An arginine sits on a strand of the target, between an alanine and a lysine, and a nanobody lays its CDR3 loop alongside it. The target is cilia- and flagella-associated protein 300 from Paramecium, possibly just one domain of it. Every structure and every effect on binding described here is predicted by computation, not measured.

The target sequence: MQIESDNQVTNQSYSFFRQENTILDDKKFMEILQKWGLQHSIKVSTFLFDIKFDHLNPNQFLLDLFNSKDVRGSLHYVSFKQNVLLSQIKFQPLTCKSIKLDLFDKLTEDKIVVKGHIKQCFEEQFENIQIADELRKALVLEDSEQYCVFNEADRQELLFKLFQILVLGGQLCQYEDEIQAYLDWTKYLYKNTVNARKYADKDEIYIDSYAYDIRKLENSYSSDHPQNVMYVVVNPSLRIVNIIENQWLKVW

The starting nanobody: QVQLVESGGGLVQAGGSLRLSCAASGFTSGIKAMAWFRRAPGKEREFVAAIRGSRGYTFYTDSVKGRFTISRDHAKNTVSLQMNSLRPEDTAVYYCAAYVDNDDDNEFYFIEYWGQGTRVTVSA

The predicted pose of the binder on its target:
């Protein structure tokens, strides 16, 4: 017997409502973001949504998200044209399955980090970012030996993307000599944007999050610098979506 | 032993009010968030409301916003859901959940605890 949804419409239209968050209210986090030149550039926005997320059709969710009045009024680095809806979004799904920092153990294994200290190197520049250590080579210098420490799958992890924001920093960034601060605050940011759960009565951990790297919003936004990023993290069971933005800002 | 015990469910007429309560006991680590979910007959469990953080930030699904209020008594580790202007579509089993931070810095998850549920029936 065929079951056809009589009069049911499969075309969903999500609505979004701004929700305050305290992620950037942490005093210690803001102090270190100031040291890293990120205190005015990194932004985290949170929204509630009304319809169950269809992870098999994220394009409709993302279109509705960026066409929503509440979302458009909340984003910091997107030049939306008034009364013009987007019809196209370019994005890349990210892997969101990390539950610990062991992705970054490769840095110690490959001697980029030795006894917690980041190995220094002769300075050079990439995209106006000062490359003064092997960690930054591993992140962004494709022609370096250090770049191969992380494979393509590693680089597609949301956890990795968040780490990269913090390490690369902003203009006038003061670099850390030790890796631990970057790891600690990557963990903080990840735990506050991703919904990872362990059932108390089961030996089972699950991640109820889907992450997307937003590459282009027609003429309103484009990811055109290593630090010009927008990540969307959908947490379906909580009906929450987080948007993480950063821009390489001119200091003056 | 860790327990979440819901109470306050029952039968009420449309337009009426009920107050659900969830008492948390046996928790040795602090509870980061508490939430209410519900399961209507023939439907999946859905989020209703949550309260999190020491400042008590609240979140609501759109269908209950303005009608339901979640609150938390930190001294008693109790979360309540005041449900006003009830509608027949609010009929469900309501579940309390608690989320406890995993204080082991090696892994990034919250431990999720569930209560047994309390039934709410709203008659037309």
């Amino acid at each position: 017997m065929q079951i056809e949804s009589d009069n049911q419409v499969t075309n969903q239209s999500y609505s979004f409502f701004r929700q305050e968050n305290t992620i950037l209210d942490d005093k210690k986090f803001m102090e270190i973001l100031q040291k890293w030149g990120l205190q005015h550039s990194i932004k985290v926005s949170t929204f509630l949504f009304d319809i169950k997320f269809d992870h098999l059709n994220p394009n409709q969710f993302l279109l509705d998200l960026f066409n929503s009045k509440d979302v458009r009024g909340s984003l910091h680095y997107v030049s939306f044209k008034q009364n013009v809806l987007l019809s196209q979004i370019k994005f890349q799904p990210l892997t969101c399955k990390s539950i610990k920092l062991d992705l970054f153990d490769k840095l110690t294994e490959d001697k980029i980090v030795v006894k917690g200290h980041i190995k220094q190197c002769f300075e050079e520049q990439f995209e106006n970012i000062q490359i003064a250590d092997e960690l930054r080579k591993a992140l962004v210098l494709e022609d370096s030996e250090q770049y191969c420490v992380f494979n393509e799958a590693d680089r597609q992890e949301l956890l990795f993307k968040l780490f990269q924001i913090l390490v690369l920093g902003g203009q006038l960034c003061q670099y850390e000599d030790e890796i631990q601060a970057y790891l600690d605050w990557t963990k903080y940011l990840y735990k506050n944007t991703v919904n990872a759960r362990k059932y108390a009565d089961k030996d089972e951990i699950y991640i109820d999050s889907y992450a997307y790297d937003i590459r282009k919003l027609e003429n309103s936004y484009s990811s055109d610098h290593p630090q010009n990023v927008m990540y969307v993290v959908v947490n379906p069971s909580l009906r929450i979506v987080n948007i993480i933005e950063n821009q390489w800002l001119k200091v003056w | 032993q860790v327990q979440l015990v819901e109470s306050g469910g029952g039968l009420v007429q449309a337009g009426g009010s009920l107050r659900l309560s969830c008492a948390a006991s046996g928790f040795t680590s602090g509870i980061k968030a508490m939430a209410w979910f519900r399961r209507a007959p023939g439907k999946e469990r859905e989020f209703v409301a949550a309260i999190r953080g020491s400042r008590g930030y609240t979140f609501y699904t759109d269908s209950v916003k303005g009608r339901f209020t979640i609150s938390r008594d930190h001294a008693k580790n109790t979360v309540s859901l005041q449900m006003n202007s009830l509608r027949p579509e609010d009929t469900a089993v309501y579940y309390c959940a608690a989320y406890v931070d995993n204080d082991d810095d090696n892994e990034f998850y919250f431990i999720e605890y569930w209560g047994q549920g309390t039934r709410v029936t709203v008659s037309a």

Numbering runs sequentially along each chain, without an antibody scheme. The arginine is the target's R197, and the binder's F110 and E112 make backbone hydrogen bonds with nearby A196, K198 and A200. All replacements are in the binder.

## Position 59

What happens with F to I at position 59, in CDR2? Predicted affinity is about the same, so the starting design stays. Phenylalanine rests against the target's Q19, whereas isoleucine meets I240. The binder's Y57 shifts from target T22 to Q19 and E20, and its F47 reaches L238, with no net benefit.

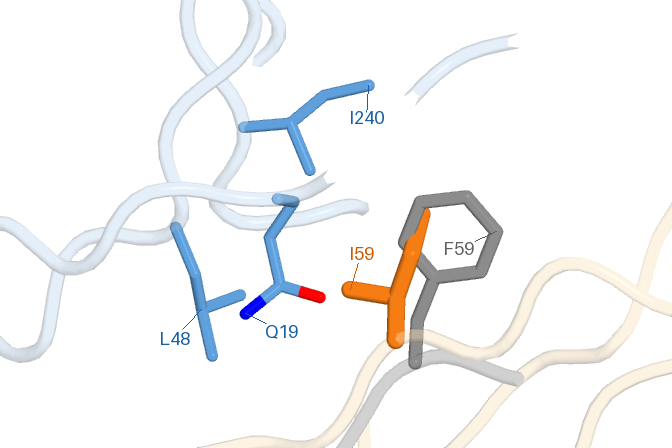
F to I at position 59 near Q19, L48 and I240, with the old side chain gray, the new one orange and target residues blue. In every panel, a dashed line is a polar contact in that particular model; only those that persist from model to model count as bonds in the text.

## Position 110

How does F to E at position 110, in CDR3, fare? It is expected to enhance affinity, and this becomes the best design so far. Both residues hold the target's A196 and K198 through the backbone. Glutamate trades the ring's contact with K191 for a salt bridge to R197, and that charge pairing probably explains the gain.

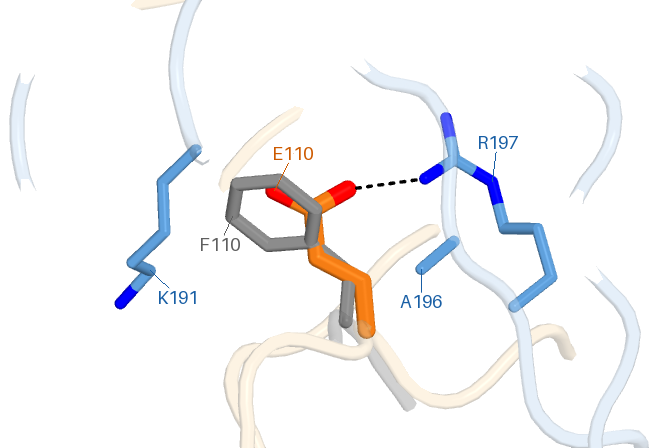
F to E at position 110, with target K191, A196 and R197.

## Position 105

Does D to P at position 105 make a difference? The predicted effect is neutral, and aspartate stays. The hydrogen bond to the target's K187 comes from the backbone, and proline preserves it.

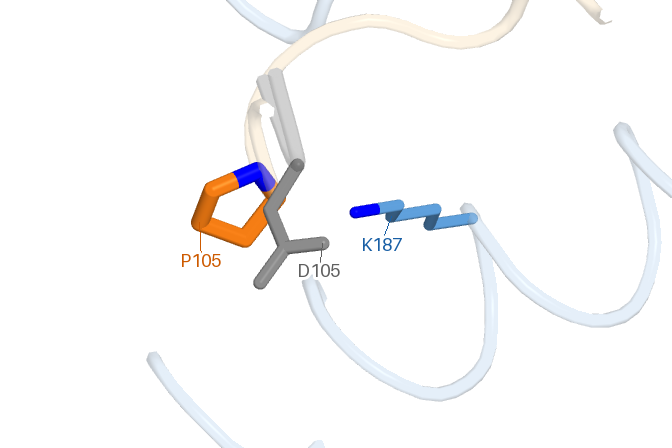
D to P at position 105, beside target K187.

## Position 99

What about Y to Q at position 99? The modelled interaction gets much weaker, so tyrosine is kept. Its ring lies against the target's R197, and aromatic rings suit arginine's flat, charged end. Losing that support may be the cause, but the glutamine design cannot be placed reliably, so its contacts are unknown.

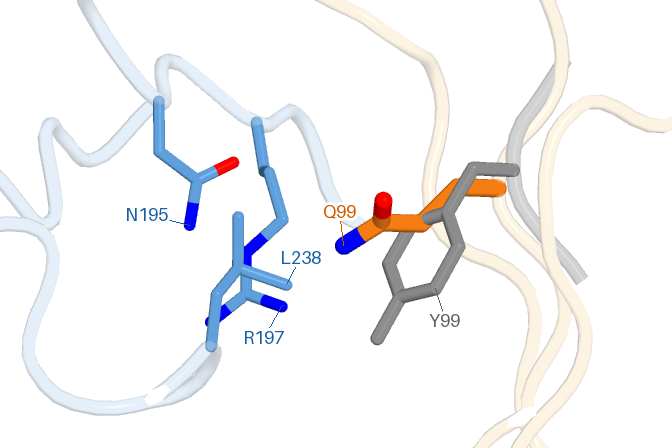
Y to Q at position 99, with target N195, R197 and L238.

## Position 106

Does adding a charge, with N to D at position 106, matter? Expected affinity hardly moves, and the replacement is dropped. Either residue only grazes the target loop around I99 and K100, and aspartate forms no salt bridge there.

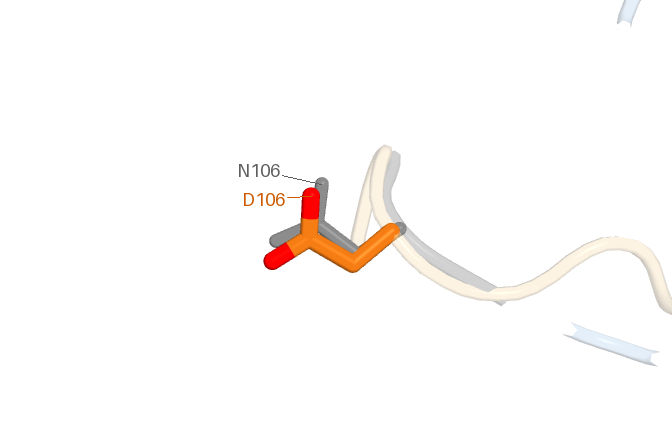
N to D at position 106, with no target residue close enough to draw.

## Position 55

What follows from R to L at position 55? The modelled interaction is about as strong as before, so arginine remains. Leucine settles against the target's T22, which arginine only brushes, but this extra contact seems to count for little.

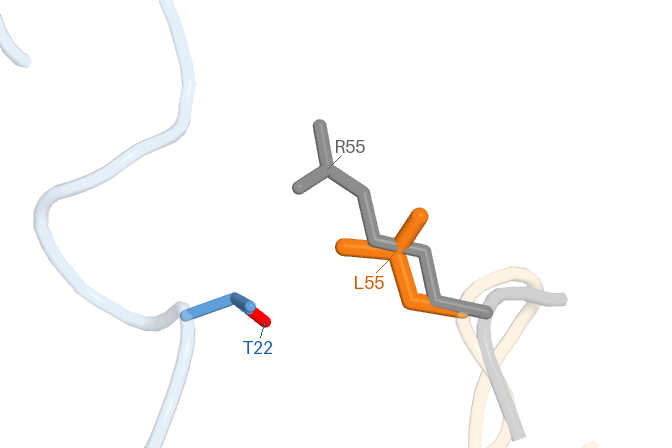
R to L at position 55, beside target T22.

## Position 101

And if D to Q at position 101 removes a charge? The predicted effect is negligible, and aspartate stays. Its initial salt bridge to the target's K191 has already faded to a marginal contact. Glutamine makes no lasting contact, while the binder's D105 swaps its backbone bond for salt bridges to K187 and K191, perhaps compensating.

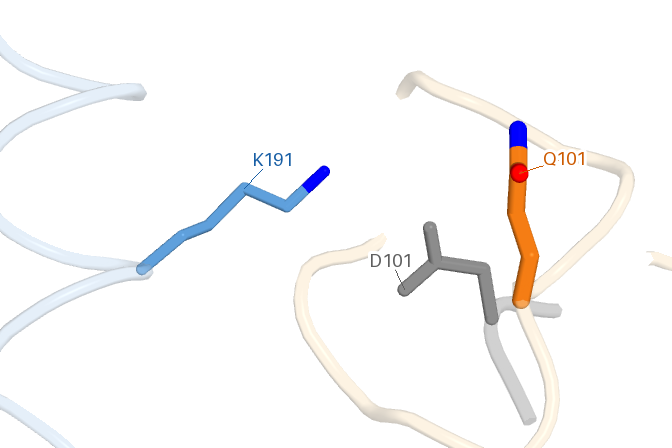
D to Q at position 101, beside target K191.

## Position 113

How does the smaller side chain of Y to V at position 113 compare? Predicted affinity holds level, and tyrosine is retained. Valine nearly loses touch with the target's A200, which suggests that the ring's contact there contributes little.

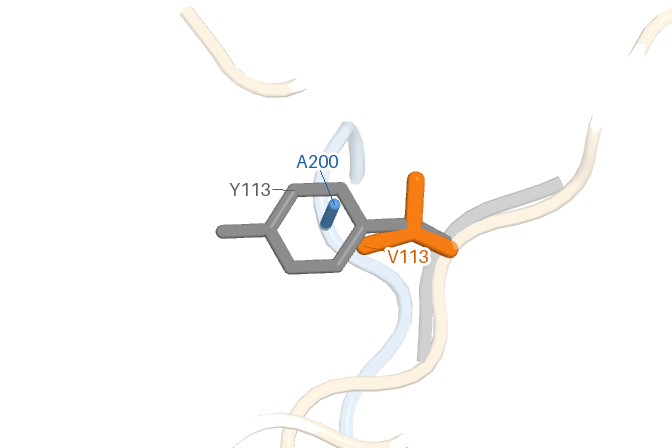
Y to V at position 113, beside target A200.

## Position 112

What does E to L at position 112 do? It is expected to reduce affinity sharply, and glutamate stays. Glutamate pairs its backbone with the target's K198 and A200, leans on Y199 and hydrogen-bonds to Y206. Leucine's side chain cannot hydrogen-bond, a plausible cause, though there is no trustworthy structure of this design to check.

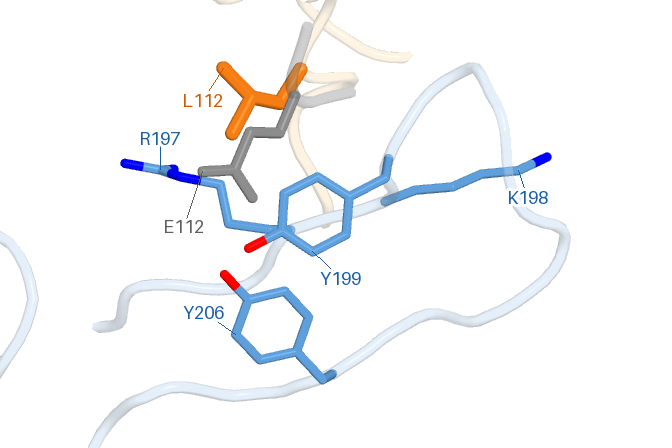
E to L at position 112, with target R197, K198, Y199 and Y206.

## Position 52

Back in CDR2, what comes of R to I at position 52? The predicted effect is positive, and I52 joins E110 in the best design so far. Arginine puts a positive charge close to the target's R197, while isoleucine has no stable target contact, so relief of repulsion is the likely reason. Elsewhere, the binder's F37 meets L238, and its D62 no longer crowds the like-charged D50.

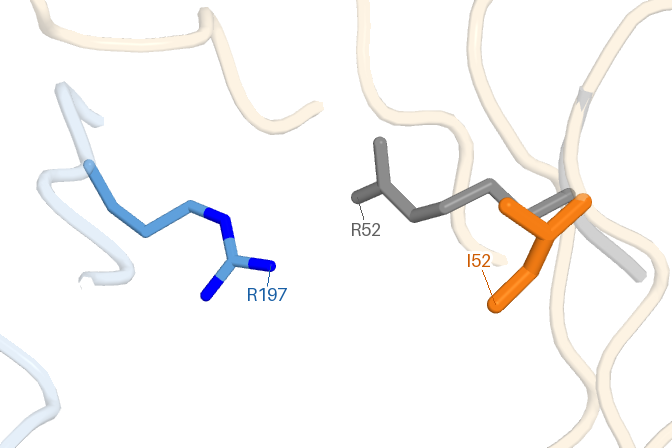
R to I at position 52, near target R197.

## Position 106 again

With I52 present, does N to D at position 106 behave differently? Predicted affinity is again essentially unchanged, and asparagine stays. Both residues still only skim the target's I99 and K100.

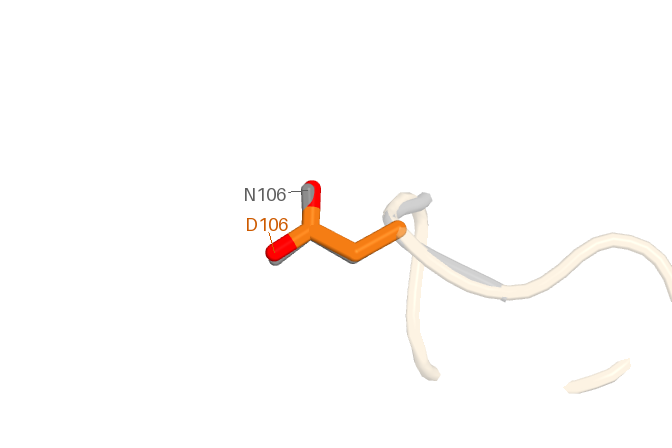
N to D at position 106, with no target residue within drawing range.

## Position 110 again

What if E to F at position 110 restores the original ring? The modelled interaction gets far weaker, so glutamate is kept. The backbone bonds survive, and the target's K191 regains both the ring contact and a salt bridge from binder D101. Yet the bridge to R197 disappears, as does binder F37's contact with L238. Both directions of this swap point to the value of pairing with R197.

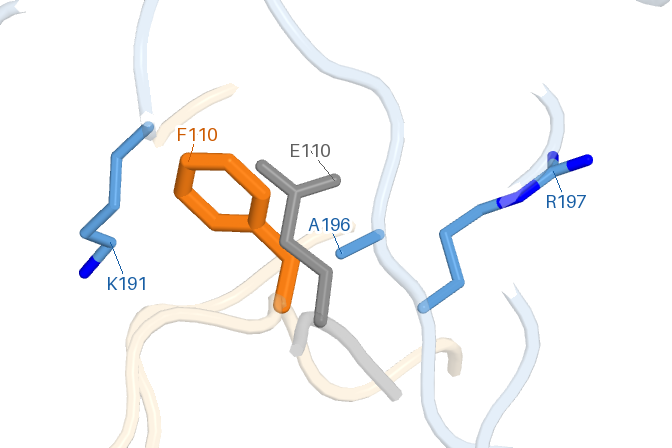
E to F at position 110, with target K191, A196 and R197.

## Position 59 again

How does F to I at position 59 fare alongside I52 and E110? Now the modelled interaction gets stronger, giving a new best design so far. Phenylalanine touches the target's Q19 and I240, whereas isoleucine sits against L48. The binder's I52 takes up I240, its Y57 reaches Q19 and its F47 meets R239, although F37 and D62 lose contacts. The smaller side chain seems to let this face settle differently, so a replacement's worth can depend on its neighbours.

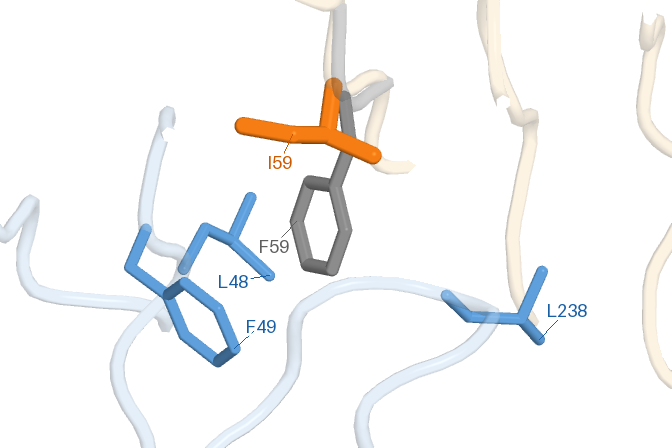
F to I at position 59, with the old binder laid onto the new pose, near target L48, F49 and L238.

## Position 108

What would you expect from F to E at position 108? The predicted effect is negative, and phenylalanine stays. Its ring nestles between the target's I99, K100 and L101 and the helix residues K187, Y190 and K191. Glutamate keeps the two helix lysines and forms a salt bridge with K191, but loses the rest, including a backbone bond to I99. A charge pair apparently cannot make up for filling this pocket.

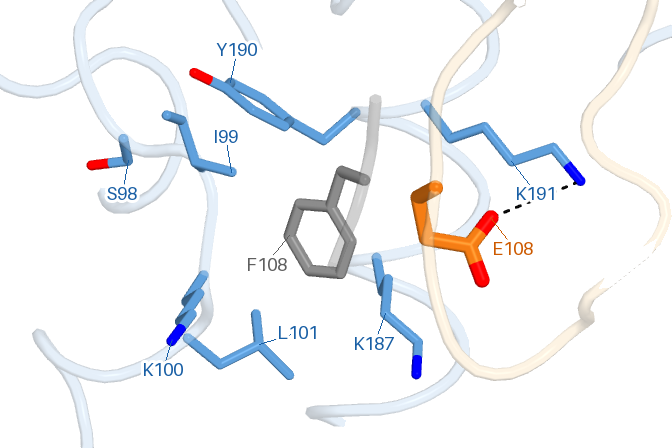
F to E at position 108, with target I99, K100, L101, K187, Y190 and K191.

## Position 57

Does Y to S at position 57 shift the balance? Expected affinity is much the same, and tyrosine remains. Serine hydrogen-bonds to the target's Q19 where the ring presses against it, seemingly an even trade.

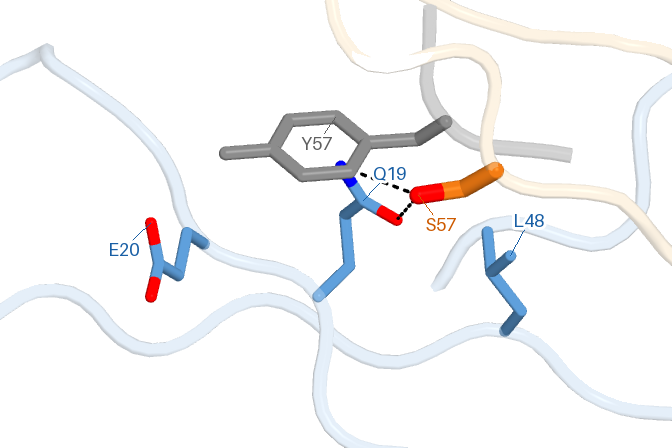
Y to S at position 57, with target Q19, E20 and L48.

## Position 108 again

What about another ring, with F to H at position 108? This is expected to reduce affinity greatly, so phenylalanine is retained. Histidine hydrogen-bonds to the target's K187 and touches K191, but gives up Y190 and the loop from I99 to L101. As with glutamate, binder E112 also stops leaning on Y206. A smaller, more polar ring appears poorly suited to this pocket.

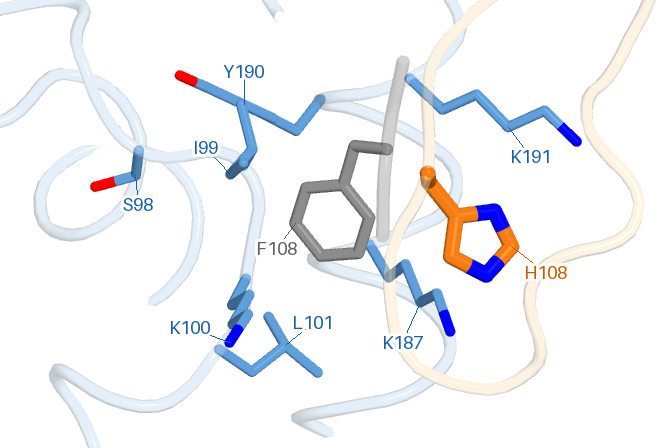
F to H at position 108, with target I99, K100, L101, K187, Y190 and K191.

## Position 111

Does trimming one carbon, with I to V at position 111, register? The predicted effect is neutral, and isoleucine stays. Both side chains rest on the target's A200, so the extra carbon seems dispensable.

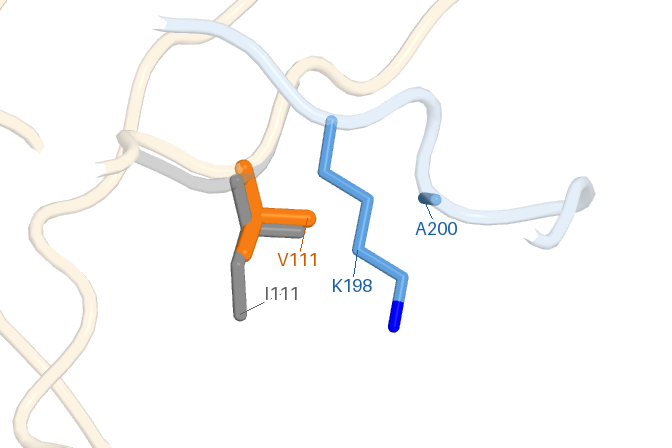
I to V at position 111, with target K198 and A200.

## What the target wants

The best design overall carries R to I at position 52, F to I at position 59 and F to E at position 110. Its modelled interaction is far stronger than that of the start, and its interface is predicted with confidence.

Its sequence: QVQLVESGGGLVQAGGSLRLSCAASGFTSGIKAMAWFRRAPGKEREFVAAIIGSRGYTIYTDSVKGRFTISRDHAKNTVSLQMNSLRPEDTAVYYCAAYVDNDDDNEFYEIEYWGQGTRVTVSA

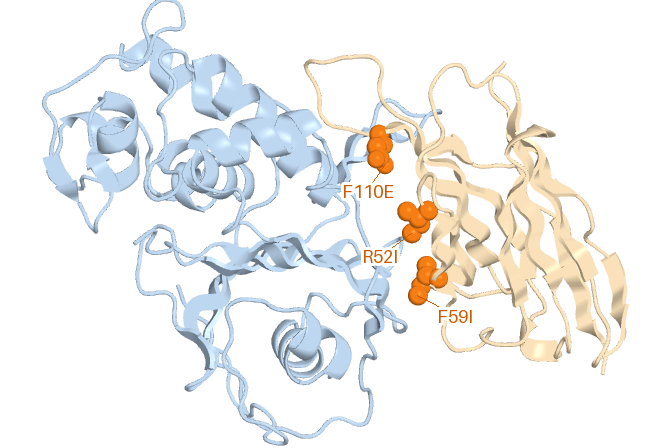
The whole final complex, with the target pale blue, the binder pale orange and side chains that differ from the start as orange spheres.

The predictions favor a CDR3 that pairs its backbone with the target's A196, K198 and A200. Around target R197, they favor glutamate at binder position 110 for a salt bridge, tyrosine at 99 for an aromatic contact, and an uncharged residue such as isoleucine at 52. Position 108 does best with phenylalanine, whose hydrophobic ring spans the target's loop and helix, and position 112 with glutamate, which hydrogen-bonds to target Y206. Once I52 and E110 are in place, isoleucine at 59 suits the surface at target L48.

The predictions argue against a positive charge near R197, polar replacements at 108, glutamine at 99 and leucine at 112. Binder positions 55, 57, 101, 105, 106, 111 and 113 tolerate the replacements tried, with no predicted gain.